The target is a DUF1579 domain-containing protein from Actinomycetes bacterium.

Target sequence: MSALYAEPFTAELDPARQFDFWLGDWDCSWSDGNGTEGSATNTVYLDLDGQVIVESFDARPASDYQGMSFSMYDQALARWRQTWVDSTGRYLDFAGGYANGVMDLRHLGELDGAPAEFRALWHSIEHDRLDWAWQRSLDGGETWATLWAMQYIRVL

Starting minibinder sequence: QAAAASSEEALAALKRRFKELAAEQGVSSDEYIPALIKLDIFLRAIMDDDGGGDGFFDMSEDELMEFMEEFLEQFLDDYDDN

Modelled complex:
């Protein structure tokens, strides 16, 4: 019976399991409303003796963009950490946490030479689908503009 | 096969110019990389269409820069309200 093949979210029992919803293979898609559709695969798995979640994001052949991340729960600081590297040469560090069914990882960046806060947001999470957004705040996290949003559909 | 290699080289050059344009306007990679991905998808789609892209690749450097400036601006405006 496939109804029980994946664990429900276990965030309340073990904070290090808060990102387990993301494990697996995903078809990702997004639309700009102009008829240009984006697609990618995202492969997310445990490595390093179960301590690290590895992500391999691949937008080929629609785009040559690729990226990888490593995520882990920092028990001493009670928060999640992620590093992201991509084919455009970016190396980003994130920190954040899981609350109310949302994973919110933040990166302090820049806009026009001034500090700006960015976040990757996993939300509307279900076993076989979730929404993801890349967002920017110019006011210390009080309001957020979405720069990129995609839908994840689990590959079964 | 030489045509396919030339197309990839042209795509890489355009994307390199887009990154330079964004940097000149103070747009960080945190913002322009999603726009770059969308641009890459757009360009590859018109290159796959036998009738698409002919006028695009005939554009002067000034016309290409205007196109890329408008593309970046539209991308950021489309997402600022969400």
């Amino acid at each position: 019976m496939s109804a029980l093949y994946a664990e429900p979210f276990t965030a309340e029992l073990d904070p290090a399991r808060q990102f387990d919803f993301w494990l697996g293979d995903w078809d990702c898609s997004w639309s700009d409303g102009n008829g240009t559709e984006g697609s990618a695969t995202n492969t997310v798995y445990l490595d390093l003796d179960g301590q690290v979640i590895v992500e391999s994001f691949d937008a080929r052949p629609a785009s040559d963009y690729q990226g990888m991340s490593f995520s882990m729960y920092d028990q001493a600081l009670a928060r999640w950490r992620q590093t992201w590297v991509d084919s455009t040469g970016r190396y980003l560090d994130f920190a954040g946490g899981y609350a109310n069914g949302v994973m919110d990882l933040r990166h302090l960046g820049e806009l026009d030479g001034a500090p700006a806060e960015f976040r990757a947001l996993w939300h509307s999470i279900e076993h076989d689908r979730l929404d993801w957004a890349w967002q920017r705040s110019l006011d210390g996290g009080e309001t957020w503009a979405t720069l990129w949003a995609m839908q994840y559909i689990r590959v079964l | 096969q030489a045509a396919a290699a030339s197309s990839e080289e042209a795509l890489a050059a355009l994307k390199r110019r887009f990154k330079e344009l964004a940097a000149e306007q103070g747009v960080s990679s945190d913002e322009y990389i999603p726009a770059l991905i969308k641009l890459d998808i757009f360009l590859r789609a018109i290159m796959d269409d036998d009738g698409g892209g002919d006028g695009f690749f005939d554009m002067s450097e000034d016309e290409l820069m205007e196109f890329m400036e408008e593309f970046l601006e539209q991308f950021l405006d489309d997402y600022d309200d969400n």

Every structure here, and the effect of every mutation, comes from computation rather than measurement.

## Candidate 1: Arg44→Ile

Arg44, on the binder's second helix, forms a salt bridge with Asp64 in a target loop. What happens with Arg44→Ile?

Prediction: Affinity decreases sharply, and the binder can no longer be placed reliably. Isoleucine has neither the charge nor the reach of arginine, so the lost bridge is the likely cause. The starting design remains the incumbent, the best so far.

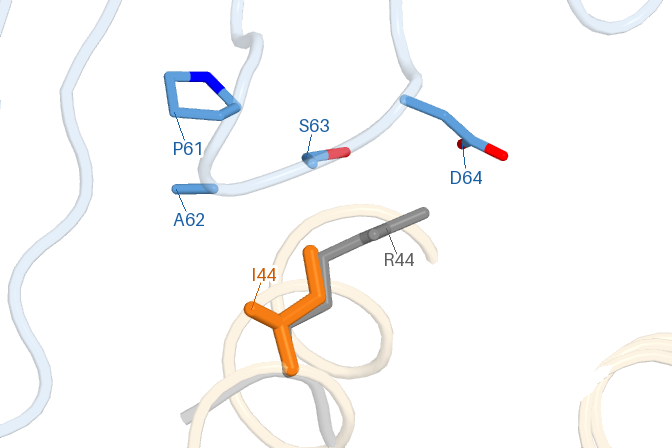
Arg44→Ile beside target residues Pro61 to Asp64, with the old side chain gray, the new one orange and the target's residues blue. The close-ups each come from a single predicted structure, whose polar contacts are dashed; the description keeps to bonds found in a majority of the models.

## Candidate 2: Leu36→Gly

Leu36, also on the binder's second helix, only grazes target Thr88. What does Leu36→Gly do?

Prediction: The candidate ranks far worse, with no dependable binding geometry. So faint a contact hardly explains this. Glycine favors helices poorly and leaves a gap where leucine stood, so the damage may be to the binder's own fold.

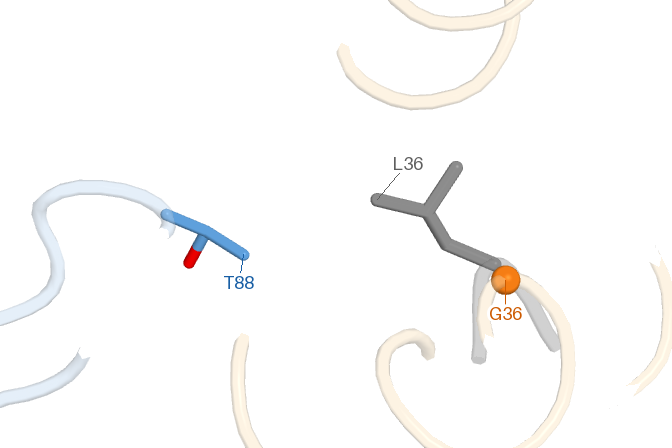
Leu36→Gly near target Thr88, with the variant laid onto the earlier design's pose.

## Candidate 3: Lys15→Thr

From the binder's first helix, Lys15 makes another salt bridge to target Asp64. How does Lys15→Thr fare?

Prediction: The mutation is expected to impair binding, and the arrangement of the complex becomes uncertain. Short, neutral threonine cannot replace the bridge. Asp64 seems to favor having both of its positive partners, so Lys15 stays.

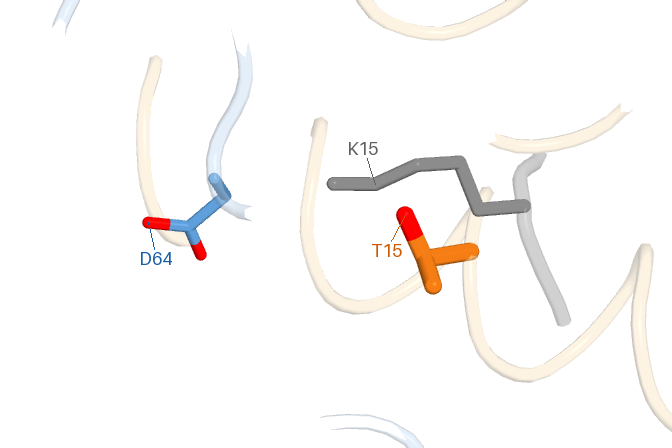
Lys15→Thr near target Asp64.

## Candidate 4: Ile41→Leu

Binder Ile41, on the second helix, nestles among target Trp30, Thr36, Ala62 and Ser63. What follows from Ile41→Leu, which moves a branch along the side chain?

Prediction: This ranks far worse than the incumbent, and no trustworthy pose emerges. The two residues match in size and are both hydrophobic, which suggests that this site is selective for shape.

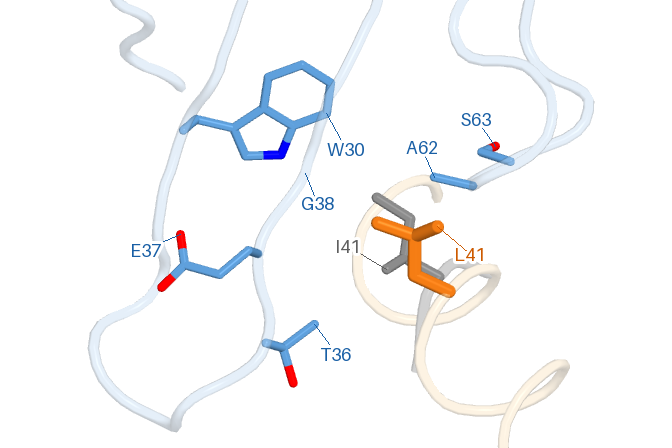
Ile41→Leu laid onto the earlier design's pose, among target Trp30, Thr36, Ala62 and Ser63.

## Candidate 5: Tyr79→Asp

Tyr79, on the binder's third helix, rests against Thr146 and Leu147 of a target strand. What is the effect of Tyr79→Asp?

Prediction: Affinity is essentially unchanged, and the incumbent stands. The aspartate forms a salt bridge with target Arg136 and touches Ala145 and Leu147. The new charge pair may simply offset the lost ring.

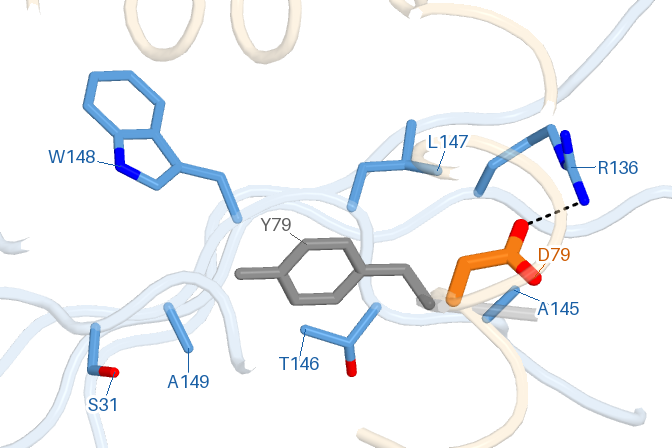
Tyr79→Asp near target Arg136, Ala145, Thr146 and Leu147.

## Candidate 6: Ser28→Lys

In the loop before the binder's second helix, Ser28 hydrogen-bonds to the backbone of target Glu110. How does Ser28→Lys compare?

Prediction: It ranks worse, and its placement on the target is doubtful. Lysine might seem a natural partner for a glutamate, but the existing bond is to the backbone. A short hydroxyl side chain probably suits that close approach better.

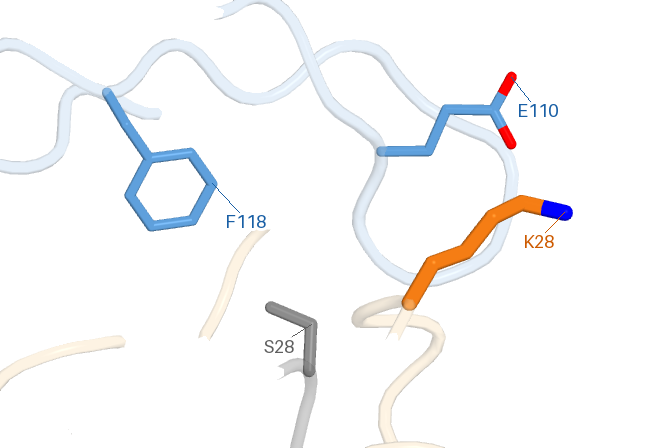
Ser28→Lys near target Glu110 and Phe118.

## Candidate 7: Gly26→Met

Gly26, in the same binder loop, shares a backbone-to-backbone hydrogen bond with target Asp112. What comes of Gly26→Met?

Prediction: Affinity decreases, and the complex has no well-defined arrangement. Methionine has the same backbone bonding groups, but glycine can adopt angles that other residues find costly. The loop may need that freedom, so Gly26 is retained.

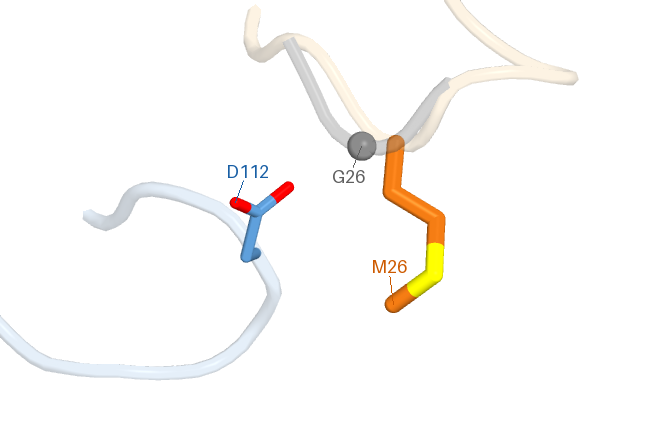
Gly26→Met beside target Asp112.

## Candidate 8: Lys38→Phe

Lys38, on the binder's second helix, lies against target Asp32 and forms a salt bridge with it. Where does Lys38→Phe leave the design?

Prediction: The mutation is predicted to improve binding, and this candidate becomes the incumbent. Phenylalanine gives up the bridge but still touches Asp32, and it also reaches target Trp30 and Trp148. Covering these aromatic surfaces is probably worth more than the charge pair.

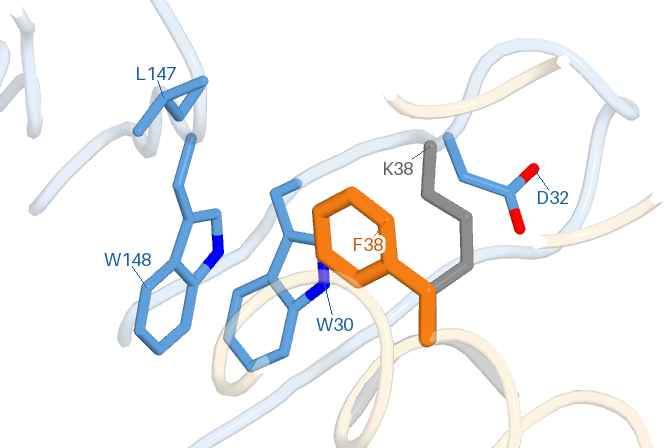
Lys38→Phe among target Trp30, Asp32, Leu147 and Trp148.

## Candidate 9: Ser29→Asn

Ser29, at the start of the binder's second helix, sits against target Arg90. With Phe38 in place, what does Ser29→Asn do?

Prediction: The candidate ranks worse and cannot be positioned with confidence. Both side chains are polar, so the larger amide may crowd Arg90 or disturb the first turn of the helix.

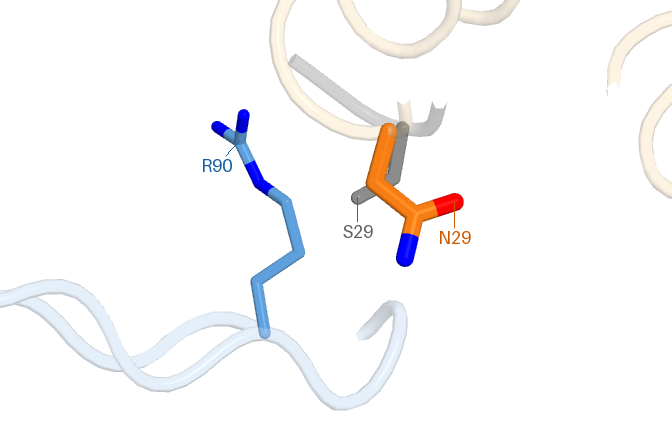
Ser29→Asn beside target Arg90.

## Candidate 10: Asp40→Leu

Binder Asp40, on the second helix, touches target Ser63 and hydrogen-bonds to it and to the backbone of Asp64. It also lies close to the like charge of Asp64. What is the balance for Asp40→Leu?

Prediction: Affinity falls steeply, leaving no reliable pose. Leucine removes the repulsion, but its side chain cannot form either hydrogen bond. Those bonds apparently matter more, and Asp40 stays.

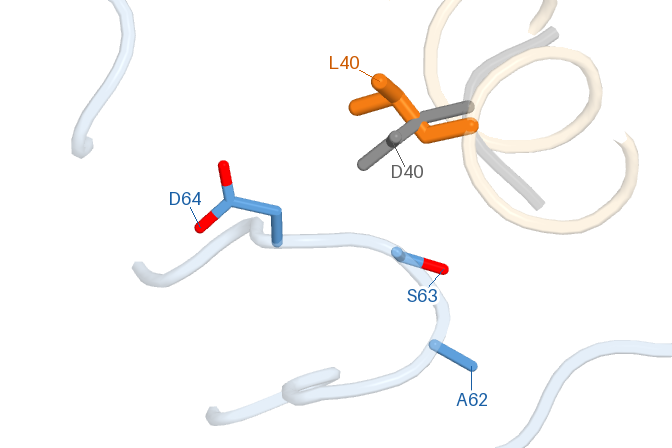
Asp40→Leu beside target Ala62, Ser63 and Asp64.

## Candidate 11: Tyr79→Phe

In the current incumbent, binder Tyr79 leans on target Leu147. What changes with Tyr79→Phe, which removes the hydroxyl?

Prediction: The ranking is about level, so the mutation is not carried forward. Phenylalanine contacts target Thr146 and Leu147, much as tyrosine does in the starting design. The hydroxyl appears to contribute little.

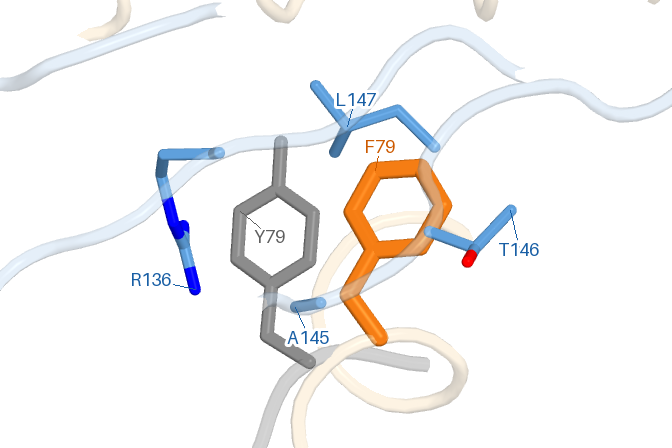
Tyr79→Phe near target Arg136, Thr146 and Leu147.

## Candidate 12: Arg44→Ile

Binder Arg44 still forms its salt bridge with target Asp64. How does Arg44→Ile behave now that the binder carries Phe38?

Prediction: Once again it ranks far worse, with the binding geometry unresolved. The added aromatic contacts do not seem to compensate for losing this bridge.

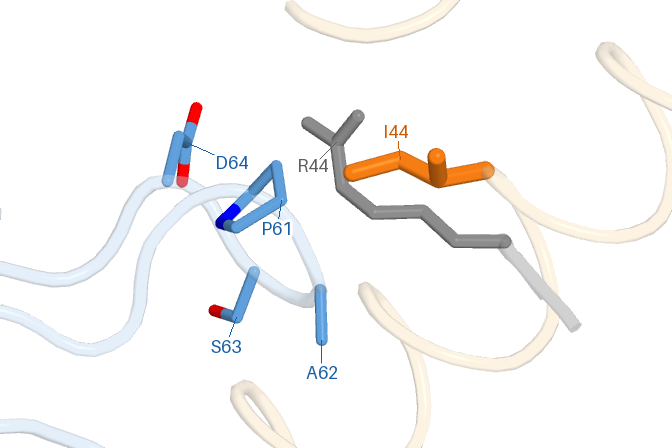
Arg44→Ile beside target Pro61, Ala62, Ser63 and Asp64.

## Candidate 13: Ile41→Leu

Binder Ile41 still meets target Trp30, Thr36, Ala62 and Ser63. What does Ile41→Leu do alongside Phe38?

Prediction: It is expected to impair binding, though by less than before. Leucine keeps target Thr36 and Ala62, but trades Trp30 and Ser63 for Glu37 and Gly38. Binder Ile37 gains a backbone hydrogen bond to target Ser63, while binder Asp40 loses its packing against Ser63 and its closeness to Asp64. The Arg44 salt bridge also disappears. A small change of shape thus seems to unsettle the whole grip on this loop, and Ile41 is kept.

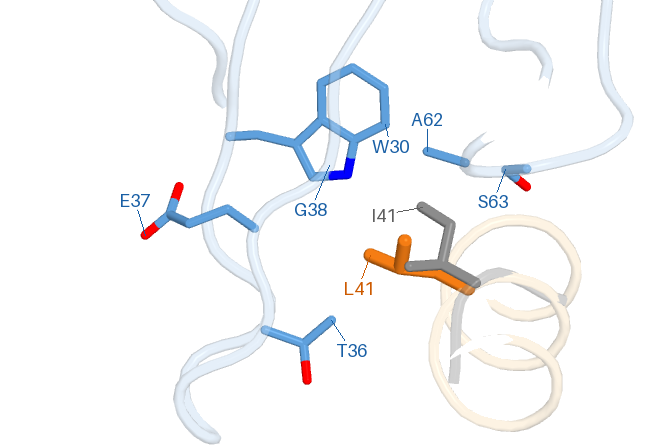
Ile41→Leu among target Trp30, Thr36, Glu37, Gly38, Ala62 and Ser63.

## Candidate 14: Tyr79→Ile

Binder Tyr79 continues to rest on target Leu147. What about Tyr79→Ile, which replaces the ring with a branched aliphatic group?

Prediction: Affinity increases greatly, making this the new incumbent. Isoleucine touches the same Leu147, so the contacts alone do not explain the gain. Since aspartate and phenylalanine make little difference here, a compact hydrophobic shape may fit better than either a charge or a ring.

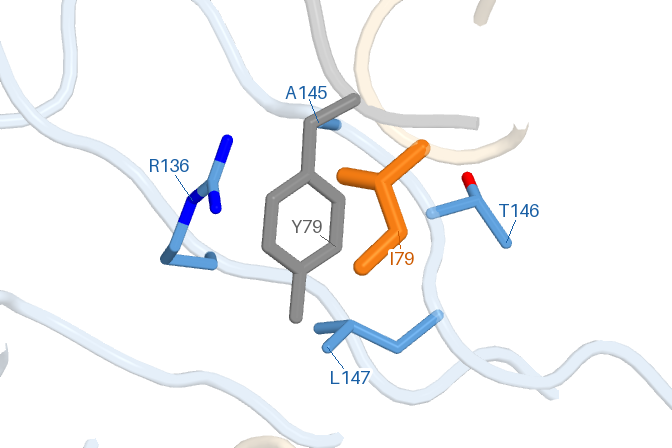
Tyr79→Ile near target Arg136, Thr146 and Leu147.

## Candidate 15: Ser6→Lys

Ser6, on the binder's first helix, has no consistent contact with the target. What does Ser6→Lys bring?

Prediction: Affinity holds about steady, and the incumbent is unchanged. Lysine finds no lasting partner on the target either, probably because this position is too far from the interface.

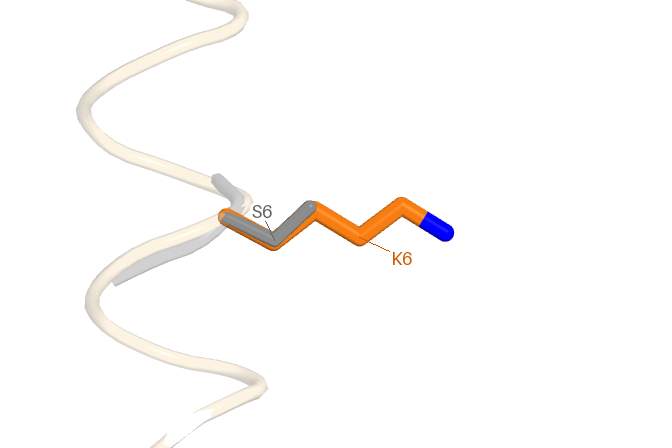
Ser6→Lys, with no target residue close enough to be drawn.

## Candidate 16: Asn82→Gln

Asn82, the binder's C-terminal residue, brushes target Trp144. What happens when Asn82→Gln lengthens it by one methylene?

Prediction: The candidate ranks better and takes over as incumbent. Glutamine settles against target Ala145 and hydrogen-bonds to the backbone of Thr146. The extra reach plausibly lets the binder's tail fasten to this strand.

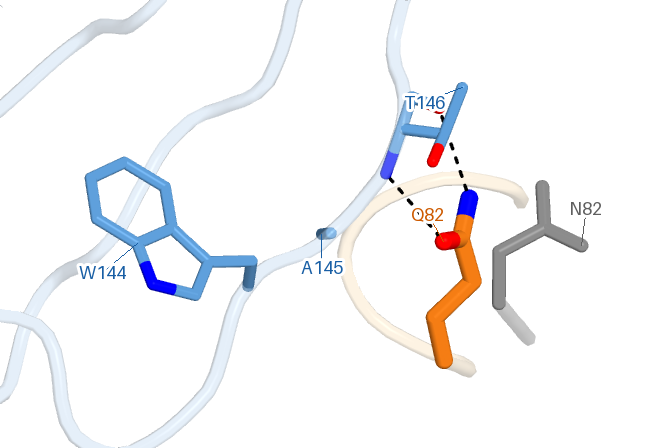
Asn82→Gln beside target Trp144, Ala145 and Thr146.

## Candidate 17: Ile37→Val

Binder Ile37, in the middle of the second helix, contacts target Tyr65 and Trp148. How does the smaller side chain of Ile37→Val perform?

Prediction: There is no appreciable change in rank, so Ile37 stays. Valine retains both aromatic neighbors, suggesting that a branched hydrophobic residue of either size serves here.

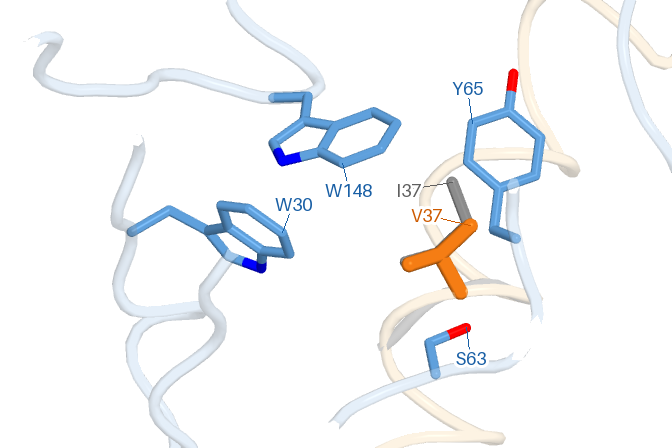
Ile37→Val near target Trp30, Ser63, Tyr65 and Trp148.

## The resulting design

The best design overall is candidate 16, carrying Lys38→Phe + Tyr79→Ile + Asn82→Gln. It ranks far better than the start, and its interface is predicted with confidence.

Final sequence: QAAAASSEEALAALKRRFKELAAEQGVSSDEYIPALIFLDIFLRAIMDDDGGGDGFFDMSEDELMEFMEEFLEQFLDDIDDQ

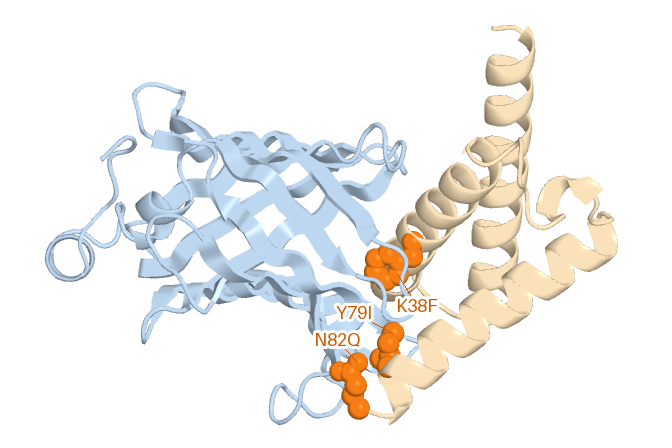
The whole final complex, with the target pale blue, the binder pale orange and the side chains that differ from the start as orange spheres.

## What this target wants

The predictions favor a binder whose second helix carries most of the interface. Its hydrophobic face sets Ile33, Pro34, Ile37, Phe38 and Ile41 against a target surface that includes Trp30, Tyr65 and Trp148. An aromatic ring is preferred to lysine at binder position 38, and isoleucine to leucine at 41, while 37 also accepts valine.

Around target Ser63 and Asp64, the predictions favor polar partners: positive charges at binder positions 15 and 44, and a hydrogen-bonding aspartate at 40. At the helix's other end, small residues are preferred at binder positions 26, 28 and 29. Nearby, binder Asp30 bonds to target His107 and Trp134, and binder Glu31 pairs with target Arg136, although neither binder residue is tested by mutation.

Along target Ala145 to Leu147, the favored binder residues are a compact hydrophobic isoleucine at 79 and a glutamine at 82 that reaches the strand's backbone. The changes predicted to be worth avoiding are stripping Asp64 of its polar partners, enlarging the small residues leading into the second helix, reshaping Ile41, and replacing binder Leu36 with glycine, however little that leucine touches the target.